The target is a YkgJ family cysteine cluster protein from Desulfobacterales.

Target sequence: MPRQCAGPPWHQRQCWQAANFSVRHIFEKHPDRLNLMVETAGHIRAGLEQLDWLYQDLCAKTCTFCPEPCCLSADVWFDLKDLLFLHAAGLALPVQNPKKHSQMPCAFLGPRGCVLARTNRPWICTWYLCATQKHRLTREDPVRLARIQNLTQQVKTLRATLENRFIALALEDKGQ

Starting minibinder sequence: QDEFYVTILFLMLEELARSLDSKDSKARRLKDRIEEFIEEAKKNPDEKKLEEAFKYFREEAEKL

Backbone model:
Amino acid sequence: MPRQCAGPPWHQRQCWQAANFSVRHIFEKHPDRLNLMVETAGHIRAGLEQLDWLYQDLCAKTCTFCPEPCCLSADVWFDLKDLLFLHAAGLALPVQNPKKHSQMPCAFLGPRGCVLARTNRPWICTWYLCATQKHRLTREDPVRLARIQNLTQQVKTLRATLENRFIALALEDKGQ
Amino acid sequence: QDEFYVTILFLMLEELARSLDSKDSKARRLKDRIEEFIEEAKKNPDEKKLEEAFKYFREEAEKL
């Protein structure tokens, strides 16, 4: 019901379910217009996989020693662009948003770190590079830092493209 | 009214507000207006009002 779930999907499980069902509904109504969105999602996925490789071992060398690791201290959530990507890429949807309040750990933090594959994480968990990590890369591997930054910008642009195509579909359908 | 599109319109409005750079004073004011609209619209959601508001706010954001 809209009144029960009028709000961001990260507030409640019902809102998360309503958001995902609504996105799927739009996609199912327009199967012949999804090809470009699916293609864009494929490029996003490839970019995330390359970023995962570029981030290899960085967290082990920085977050292990951090007094306030982001999975323990930061708010994280899936946004609309994340939902669109997961649906268009055909990836598994988490049963709930990882929303975290204040001092609560992220729901997806396990004993060995995040239980989600890089492709399934909220974008904030990939684009954010903390000051410690940035400083370390600047000193030790500035080429790798530049590669991360360039690829992050490319993925950001693809995410915006995906959203703009979805908005056009949603507004055309409502005009009927 | 269609519950799927009401949900989608709220999601698009919230994403629009979140995308505005709070460092810019014009963008911050627009963000605040969108957030205020969302809070009021939750009380009695109206598909047509939500659609009109989204189109209006999106156009305003593009002028920045």

All structures and binding effects described here are computed predictions, not laboratory measurements.

## Step 1: F4N

I'd call F4N a predicted winner for binding. In the binder's first helix, Phe4 rests against the target's Phe21, Ser22 and His25. Asn4 keeps those neighbors and adds a hydrogen bond to Ser22, which may explain why a small amide serves better than an aromatic ring. This variant becomes the working design.

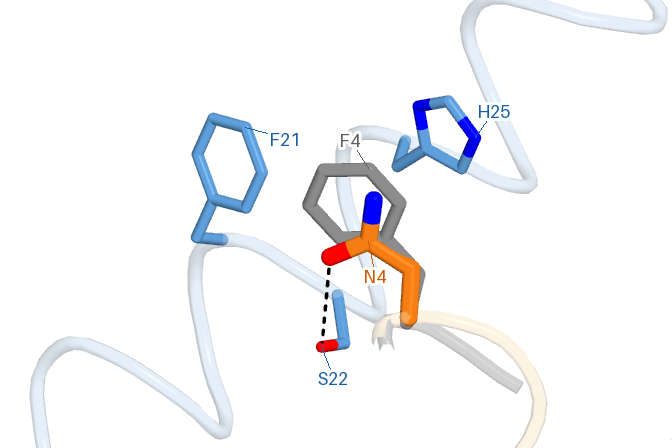
F4N beside the target's Phe21, Ser22 and His25, with the old side chain gray, the new one orange and target residues blue. Throughout, dashed lines are the polar contacts of just the one model drawn; some don't hold up in repeat predictions, and the text doesn't count them.

## Step 2: L11W and E15N

Should the binder carry L11W and E15N, its predicted affinity falls sharply. Along the first helix, Leu11 nestles against the target's Trp10, Ala19 and Leu80, while Glu15 forms a salt bridge with its Lys81. The variant cannot be placed reliably on the target. Tryptophan may be too bulky, but either mutation could be responsible, and both are dropped.

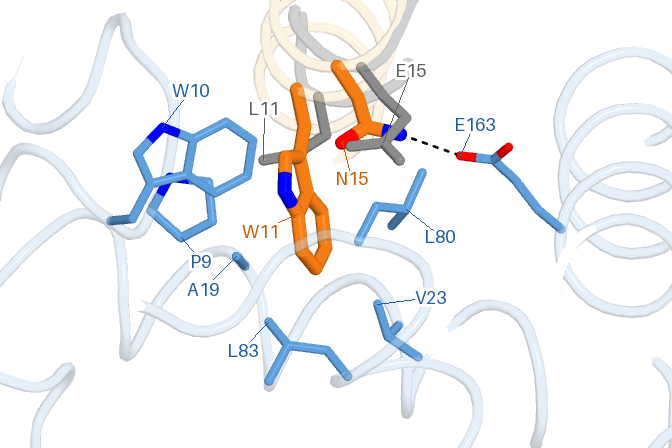
L11W and E15N near the target's Trp10, Ala19, Leu80 and Glu163.

## Step 3: F10L and R58F

What F10L and R58F do to predicted binding is weaken it greatly. The binder's Phe10 touches the target's Ala6, and Arg58, in the third helix, lies against target Ile167 and hydrogen-bonds to Asn164. Phenylalanine cannot supply that bond, though without a dependable model of the complex the cause stays open. Neither is kept.

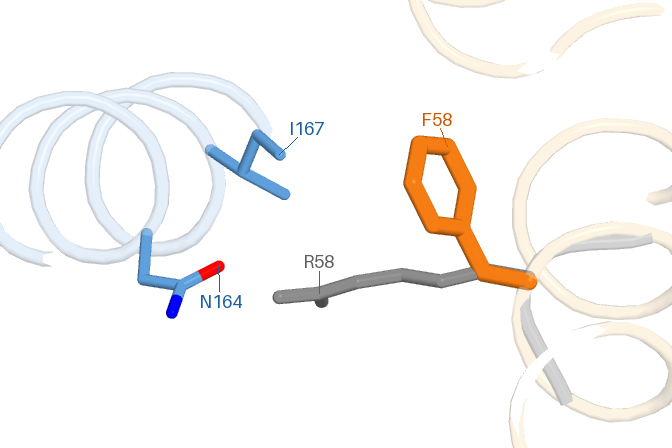
R58F, laid onto the earlier design's pose, near the target's Asn164 and Ile167.

## Step 4: E3F

Relative to the working design, E3F makes the predicted interaction weaker. The binder's Glu3 only grazes the target, whereas Phe3 settles against the target's Ser22, His25 and Ile26. The binder shifts, and its Asn4 loses both Phe21 and the hydrogen bond to Ser22. The new ring seems to compete with its neighbor for the same patch, so Glu3 stays.

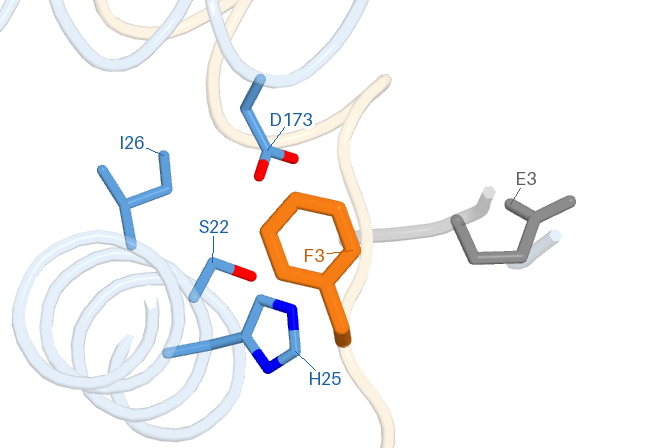
E3F by the target's Ser22, His25 and Ile26, with the old binder laid onto the new pose.

## Step 5: I8M

The complex bearing I8M is predicted to be much looser than with the working design. Met8 touches the same target residues as Ile8: Ser22, Val23, Ile26 and Phe166. The binder's Glu14 loses touch with target Gly7, but that hardly explains so large a drop. Perhaps the longer side chain fits poorly here. Ile8 is retained.

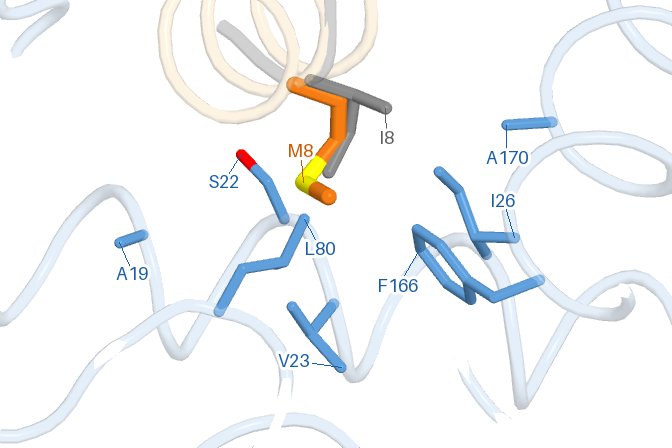
I8M among the target's Ser22, Val23, Ile26 and Phe166.

## Step 6: E14H and R18L

I'd call E14H with R18L a winner for predicted binding. Both sit in the first helix, facing target loops. Glu14 touches the target's Ala6 and Gly7; His14 hydrogen-bonds to the Ala6 backbone and lies against Gly7, Pro8 and Trp10. Leu18 gives up Arg18's salt bridge with target Asp79 to rest on Trp10 and Trp77.

Covering these tryptophans plausibly repays the lost charge pair, although neither mutation can be credited alone. Both enter the working design.

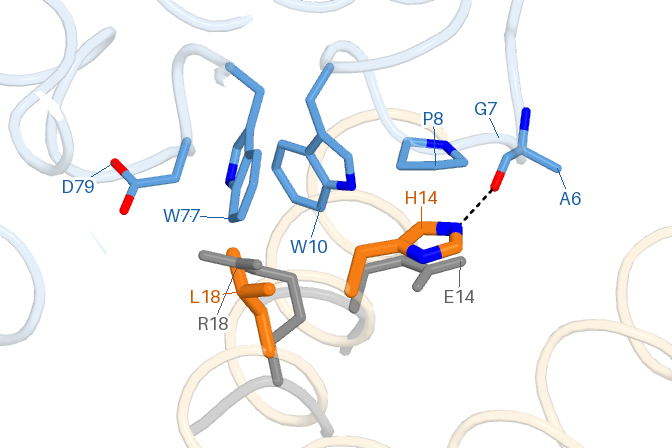
E14H and R18L with the target's Ala6, Gly7, Pro8, Trp10, Trp77 and Asp79.

## Step 7: E3M, F10Y, M12I and E51I

Should the binder take on E3M, F10Y, M12I and E51I, its affinity is expected to plunge. Met3 and Tyr10 lose their predecessors' contacts with the target's Gln4 and Ala6. Ile12 still touches target Ile167, and Ile51 reaches Lys174, but the binder's His14 slips off Trp10. A weaker hold on the target's N-terminal loop may be the cost. All are discarded.

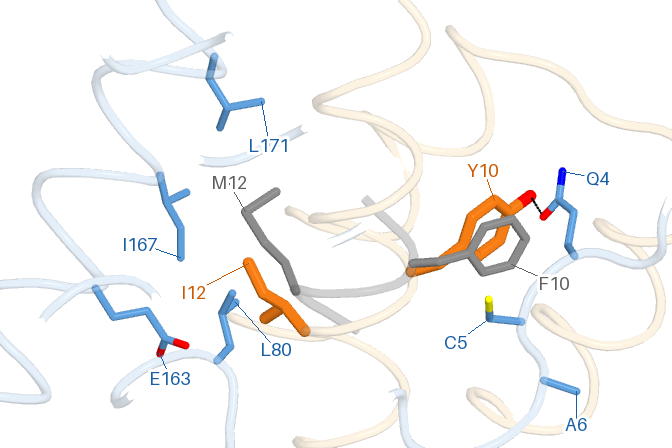
M12I and F10Y near the target's Gln4, Ala6 and Ile167.

## Step 8: L11V

What L11V does to predicted binding is leave it about as is. Leu11 contacts the target's Pro9 and Ala19, while Val11 contacts Pro9 and Leu80. This nonpolar patch apparently accepts a smaller aliphatic side chain. With no clear gain, the working design keeps leucine.

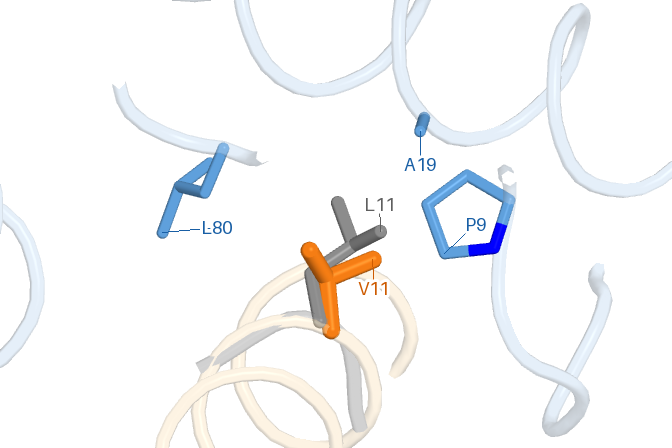
L11V beside the target's Pro9, Ala19 and Leu80.

## Step 9: E51L

Relative to the working design, E51L weakens the modelled interaction. In the third helix, Leu51 merely brushes the target's Leu171, as Glu51 does. Elsewhere, the binder's Arg58 loses Asn164 and Ile167, and its Asp2 switches salt-bridge partners from Lys174 to Lys29. Leucine seems to gain no packing while removing a negative charge near target Lys174. Glu51 stays.

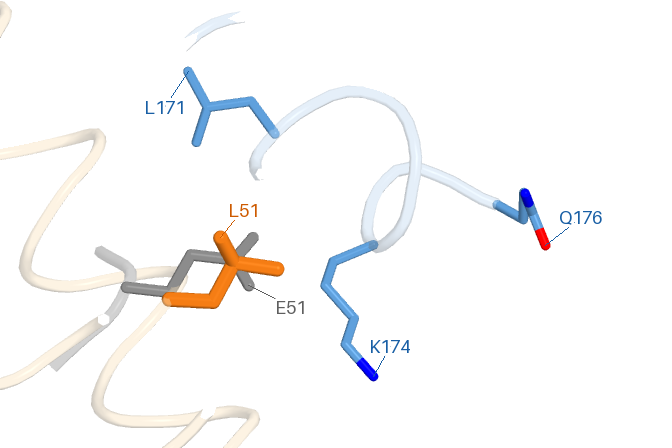
E51L near the target's Leu171 and Lys174.

## Step 10: H14F and E15V

The complex bearing H14F and E15V is likely far looser than with the working design. Phe14 still touches the target's Gly7 and Pro8, but loses histidine's hydrogen bond to Ala6 and contact with Trp10. Val15 touches target Leu80 without glutamate's bond to its backbone or salt bridge to Lys81. Stripping out these polar links probably hurts, and the pair is rejected.

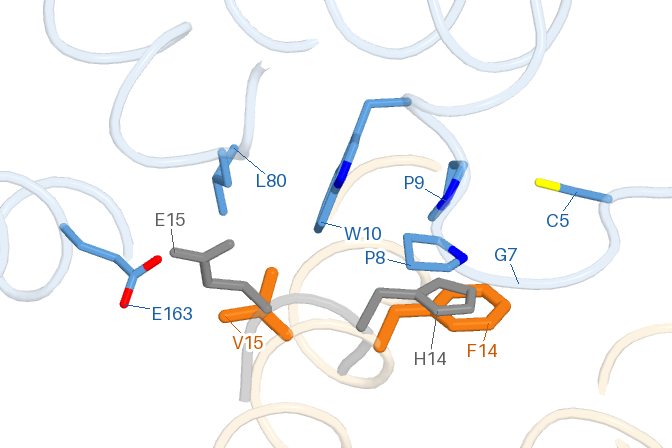
H14F and E15V near the target's Gly7, Pro8, Trp10 and Leu80.

## Step 11: E3R, F10Y, E51D and F54Y

I'd call E3R, F10Y, E51D and F54Y together a heavy loser for predicted binding. Arg3 trades the target's Gln4 for a hydrogen bond to the Pro2 backbone, and Tyr10 stays on Ala6. In the third helix, Asp51 makes no lasting contact, and Tyr54 loses Phe54's hold on target Ile167. A hydroxyl may suit that greasy surface poorly, but its effect is not isolated. None is kept.

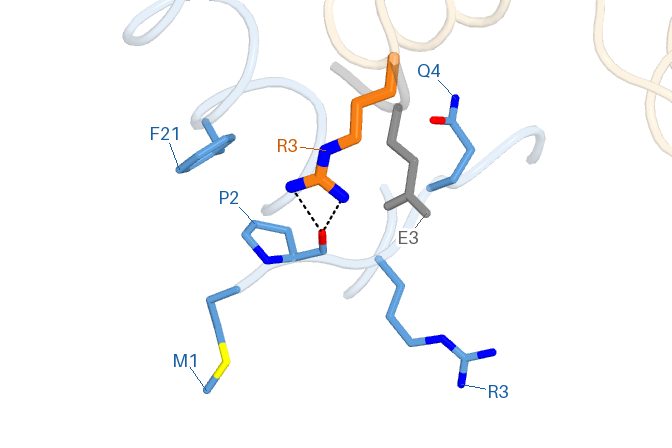
E3R beside the target's Pro2, Arg3 and Gln4.

## Step 12: N4S, L11M, E15R and L18I

Should the binder carry N4S, L11M, E15R and L18I, its computed affinity drops steeply. Ser4 loses the target's Phe21 and the hydrogen bond to Ser22, and Ile18 loses Trp77. Arg15 pairs with target Glu163 but brings a positive charge close to Lys81. Met11 adds contacts with Trp10 and Leu80, apparently too little to compensate. The working design is unchanged.

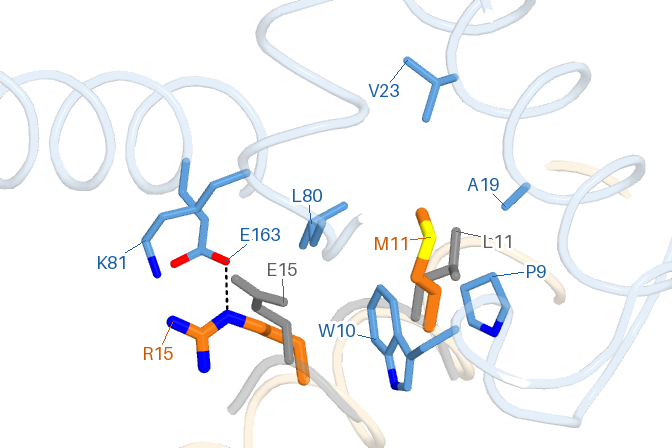
E15R and L11M among the target's Pro9, Trp10, Leu80, Lys81 and Glu163.

## Step 13: E3A and P45S

What E3A and P45S do to modelled binding is weaken it. Residue 3 leaves the target's Gln4 for Ser22 and Ile26, while the binder's Asn4 loses Phe21 and its side-chain bond to Ser22. This echoes E3F and suggests that bulk is not needed to disturb this end of the helix. Loop residue 45 scarcely meets the target as either proline or serine. Both mutations are dropped.

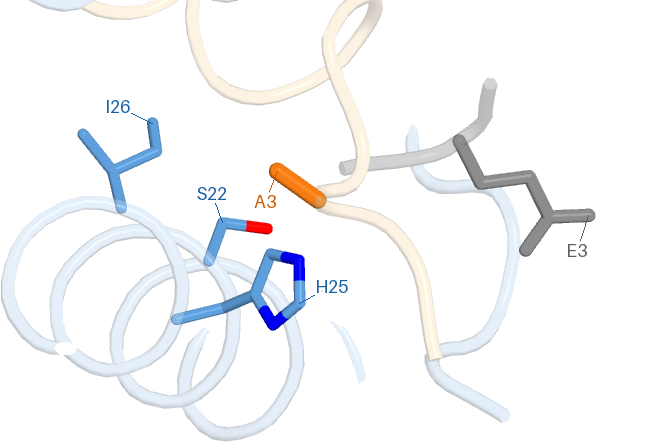
E3A by the target's Ser22, His25 and Ile26, with the old binder laid onto the new pose.

## Step 14: D2L, N4P, I8A and E15Q

Relative to the working design, D2L, N4P, I8A and E15Q make the predicted interaction stronger. Leu2 forfeits Asp2's salt bridge with target Lys174. Pro4 keeps the target's Phe21 and His25, Ala8 keeps Phe166 but leaves Val23, and both hydrogen-bond to Ser22 through their backbones. The binder's Tyr5 gains Ile26, Ala170 and a hydrogen bond to His30. Compact side chains may let the helix sit closer.

Glu15 pairs with the target's Lys81 but also lies near the like charges of Asp79 and Glu163. Neutral Gln15 gives up the salt bridge, escapes the repulsion and hydrogen-bonds to Asp79, while keeping the bond to the Leu80 backbone. The individual contributions cannot be separated, and all four join the working design.

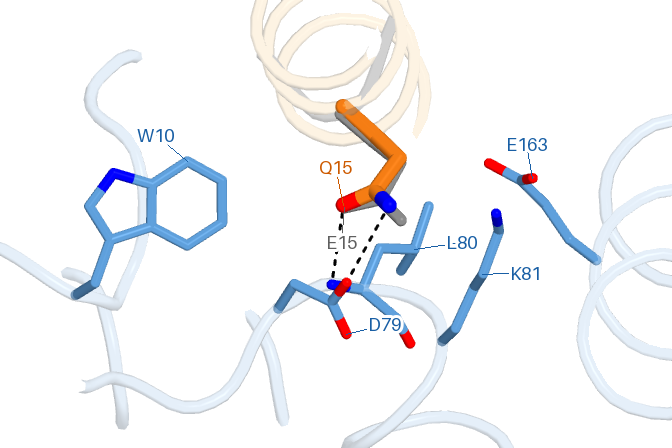
E15Q with the target's Asp79, Leu80, Lys81 and Glu163.

## Step 15: E3K

The complex bearing E3K is likely no different in strength from the working design's. Neither Glu3 nor Lys3 makes a persistent target contact, which probably explains why reversing the charge matters so little. Glu3 remains.

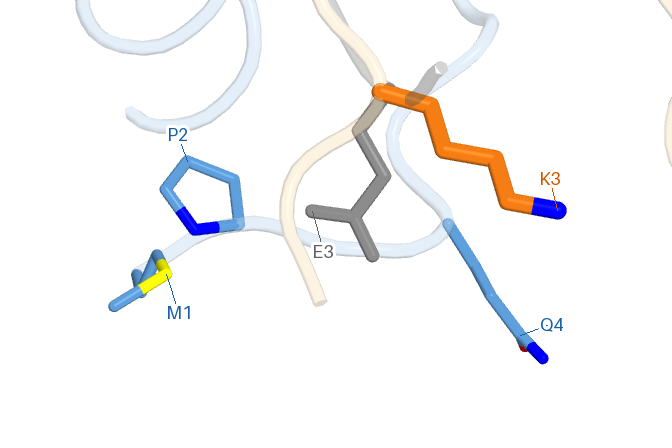
E3K near the target's Met1, Pro2 and Gln4.

## Step 16: F10W, L11K, P45L and R58Q

I'd call F10W, L11K, P45L and R58Q a major loser for predicted binding. No trustworthy arrangement of the complex emerges. The binder's Phe10 and Pro45 have no stable contacts to lose, and Arg58 touches target Ile167. Lys11 is a natural suspect, since it puts a charge where leucine meets the target's nonpolar Pro9, Ala19 and Leu80, but this is unproven. The set is discarded.

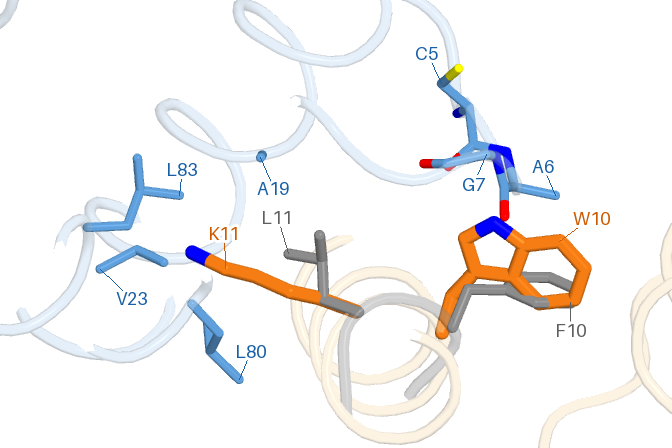
L11K and F10W, laid onto the earlier design's pose, near the target's Ala6, Ala19 and Leu80.

## Step 17: Q15L and K42L

Should the binder carry Q15L and K42L, its predicted affinity falls a long way. Leu15 touches the target's Asp79, Leu80 and Leu83 but cannot make glutamine's hydrogen bonds. In the second helix, residue 42 moves from target Ala6 to Pro8. The binder shifts, pulling its Pro4 off Phe21 and His25 and breaking the bond from Tyr5 to His30. Gln15 may help hold the helix in register. Neither mutation is kept.

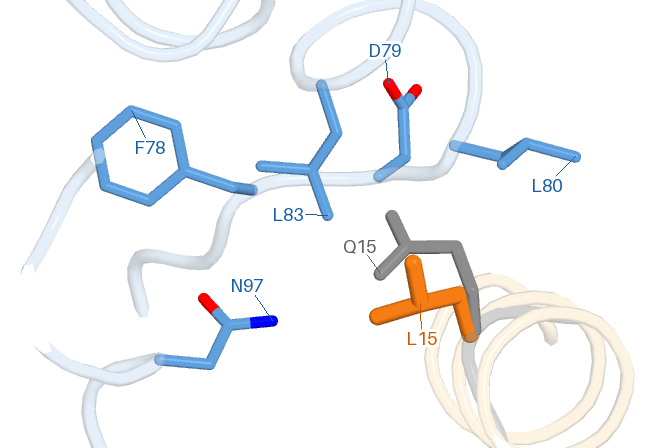
Q15L by the target's Asp79, Leu80 and Leu83, with the old binder laid onto the new pose.

## What the target wants

The best design comes from step 14. It carries D2L, F4P, I8A, E14H, E15Q and R18L, has a confidently modelled interface, and is predicted to bind far better than the start.

Final sequence: QLEPYVTALFLMLHQLALSLDSKDSKARRLKDRIEEFIEEAKKNPDEKKLEEAFKYFREEAEKL

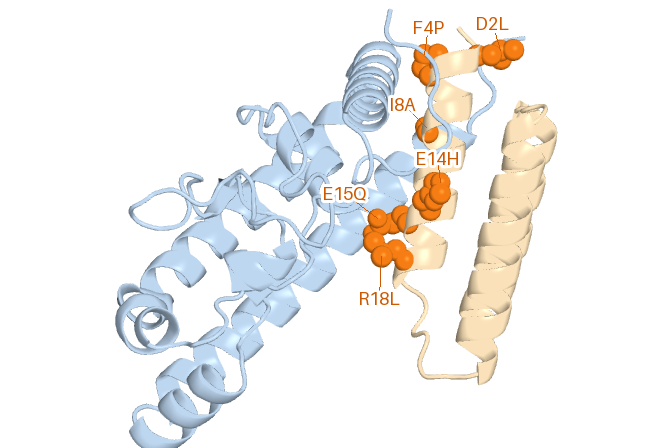
The final complex, with the target pale blue, the binder pale orange and side chains that differ from the start as orange spheres.

The binder's first helix carries most of the interface. The predictions favor compact residues at positions 4 and 8 around the target's Ser22, Tyr5 reaching His30, and leucine or valine at 11. They favor histidine at 14 and leucine at 18 against the target's Trp10, and a neutral hydrogen-bonding amide, glutamine, at 15 beside Asp79 and Leu80. Binder residues Met12, Phe54 and Arg58 cover target Ile167, while Glu51 pairs with Lys174. Many of these preferences rest on mutations made in groups.

The predictions disfavor methionine at 8, leucine at 51 and changes at 3 that unseat residue 4. Less certainly, they argue against bulk or charge at 11 and against nonpolar replacements at 14 and 15.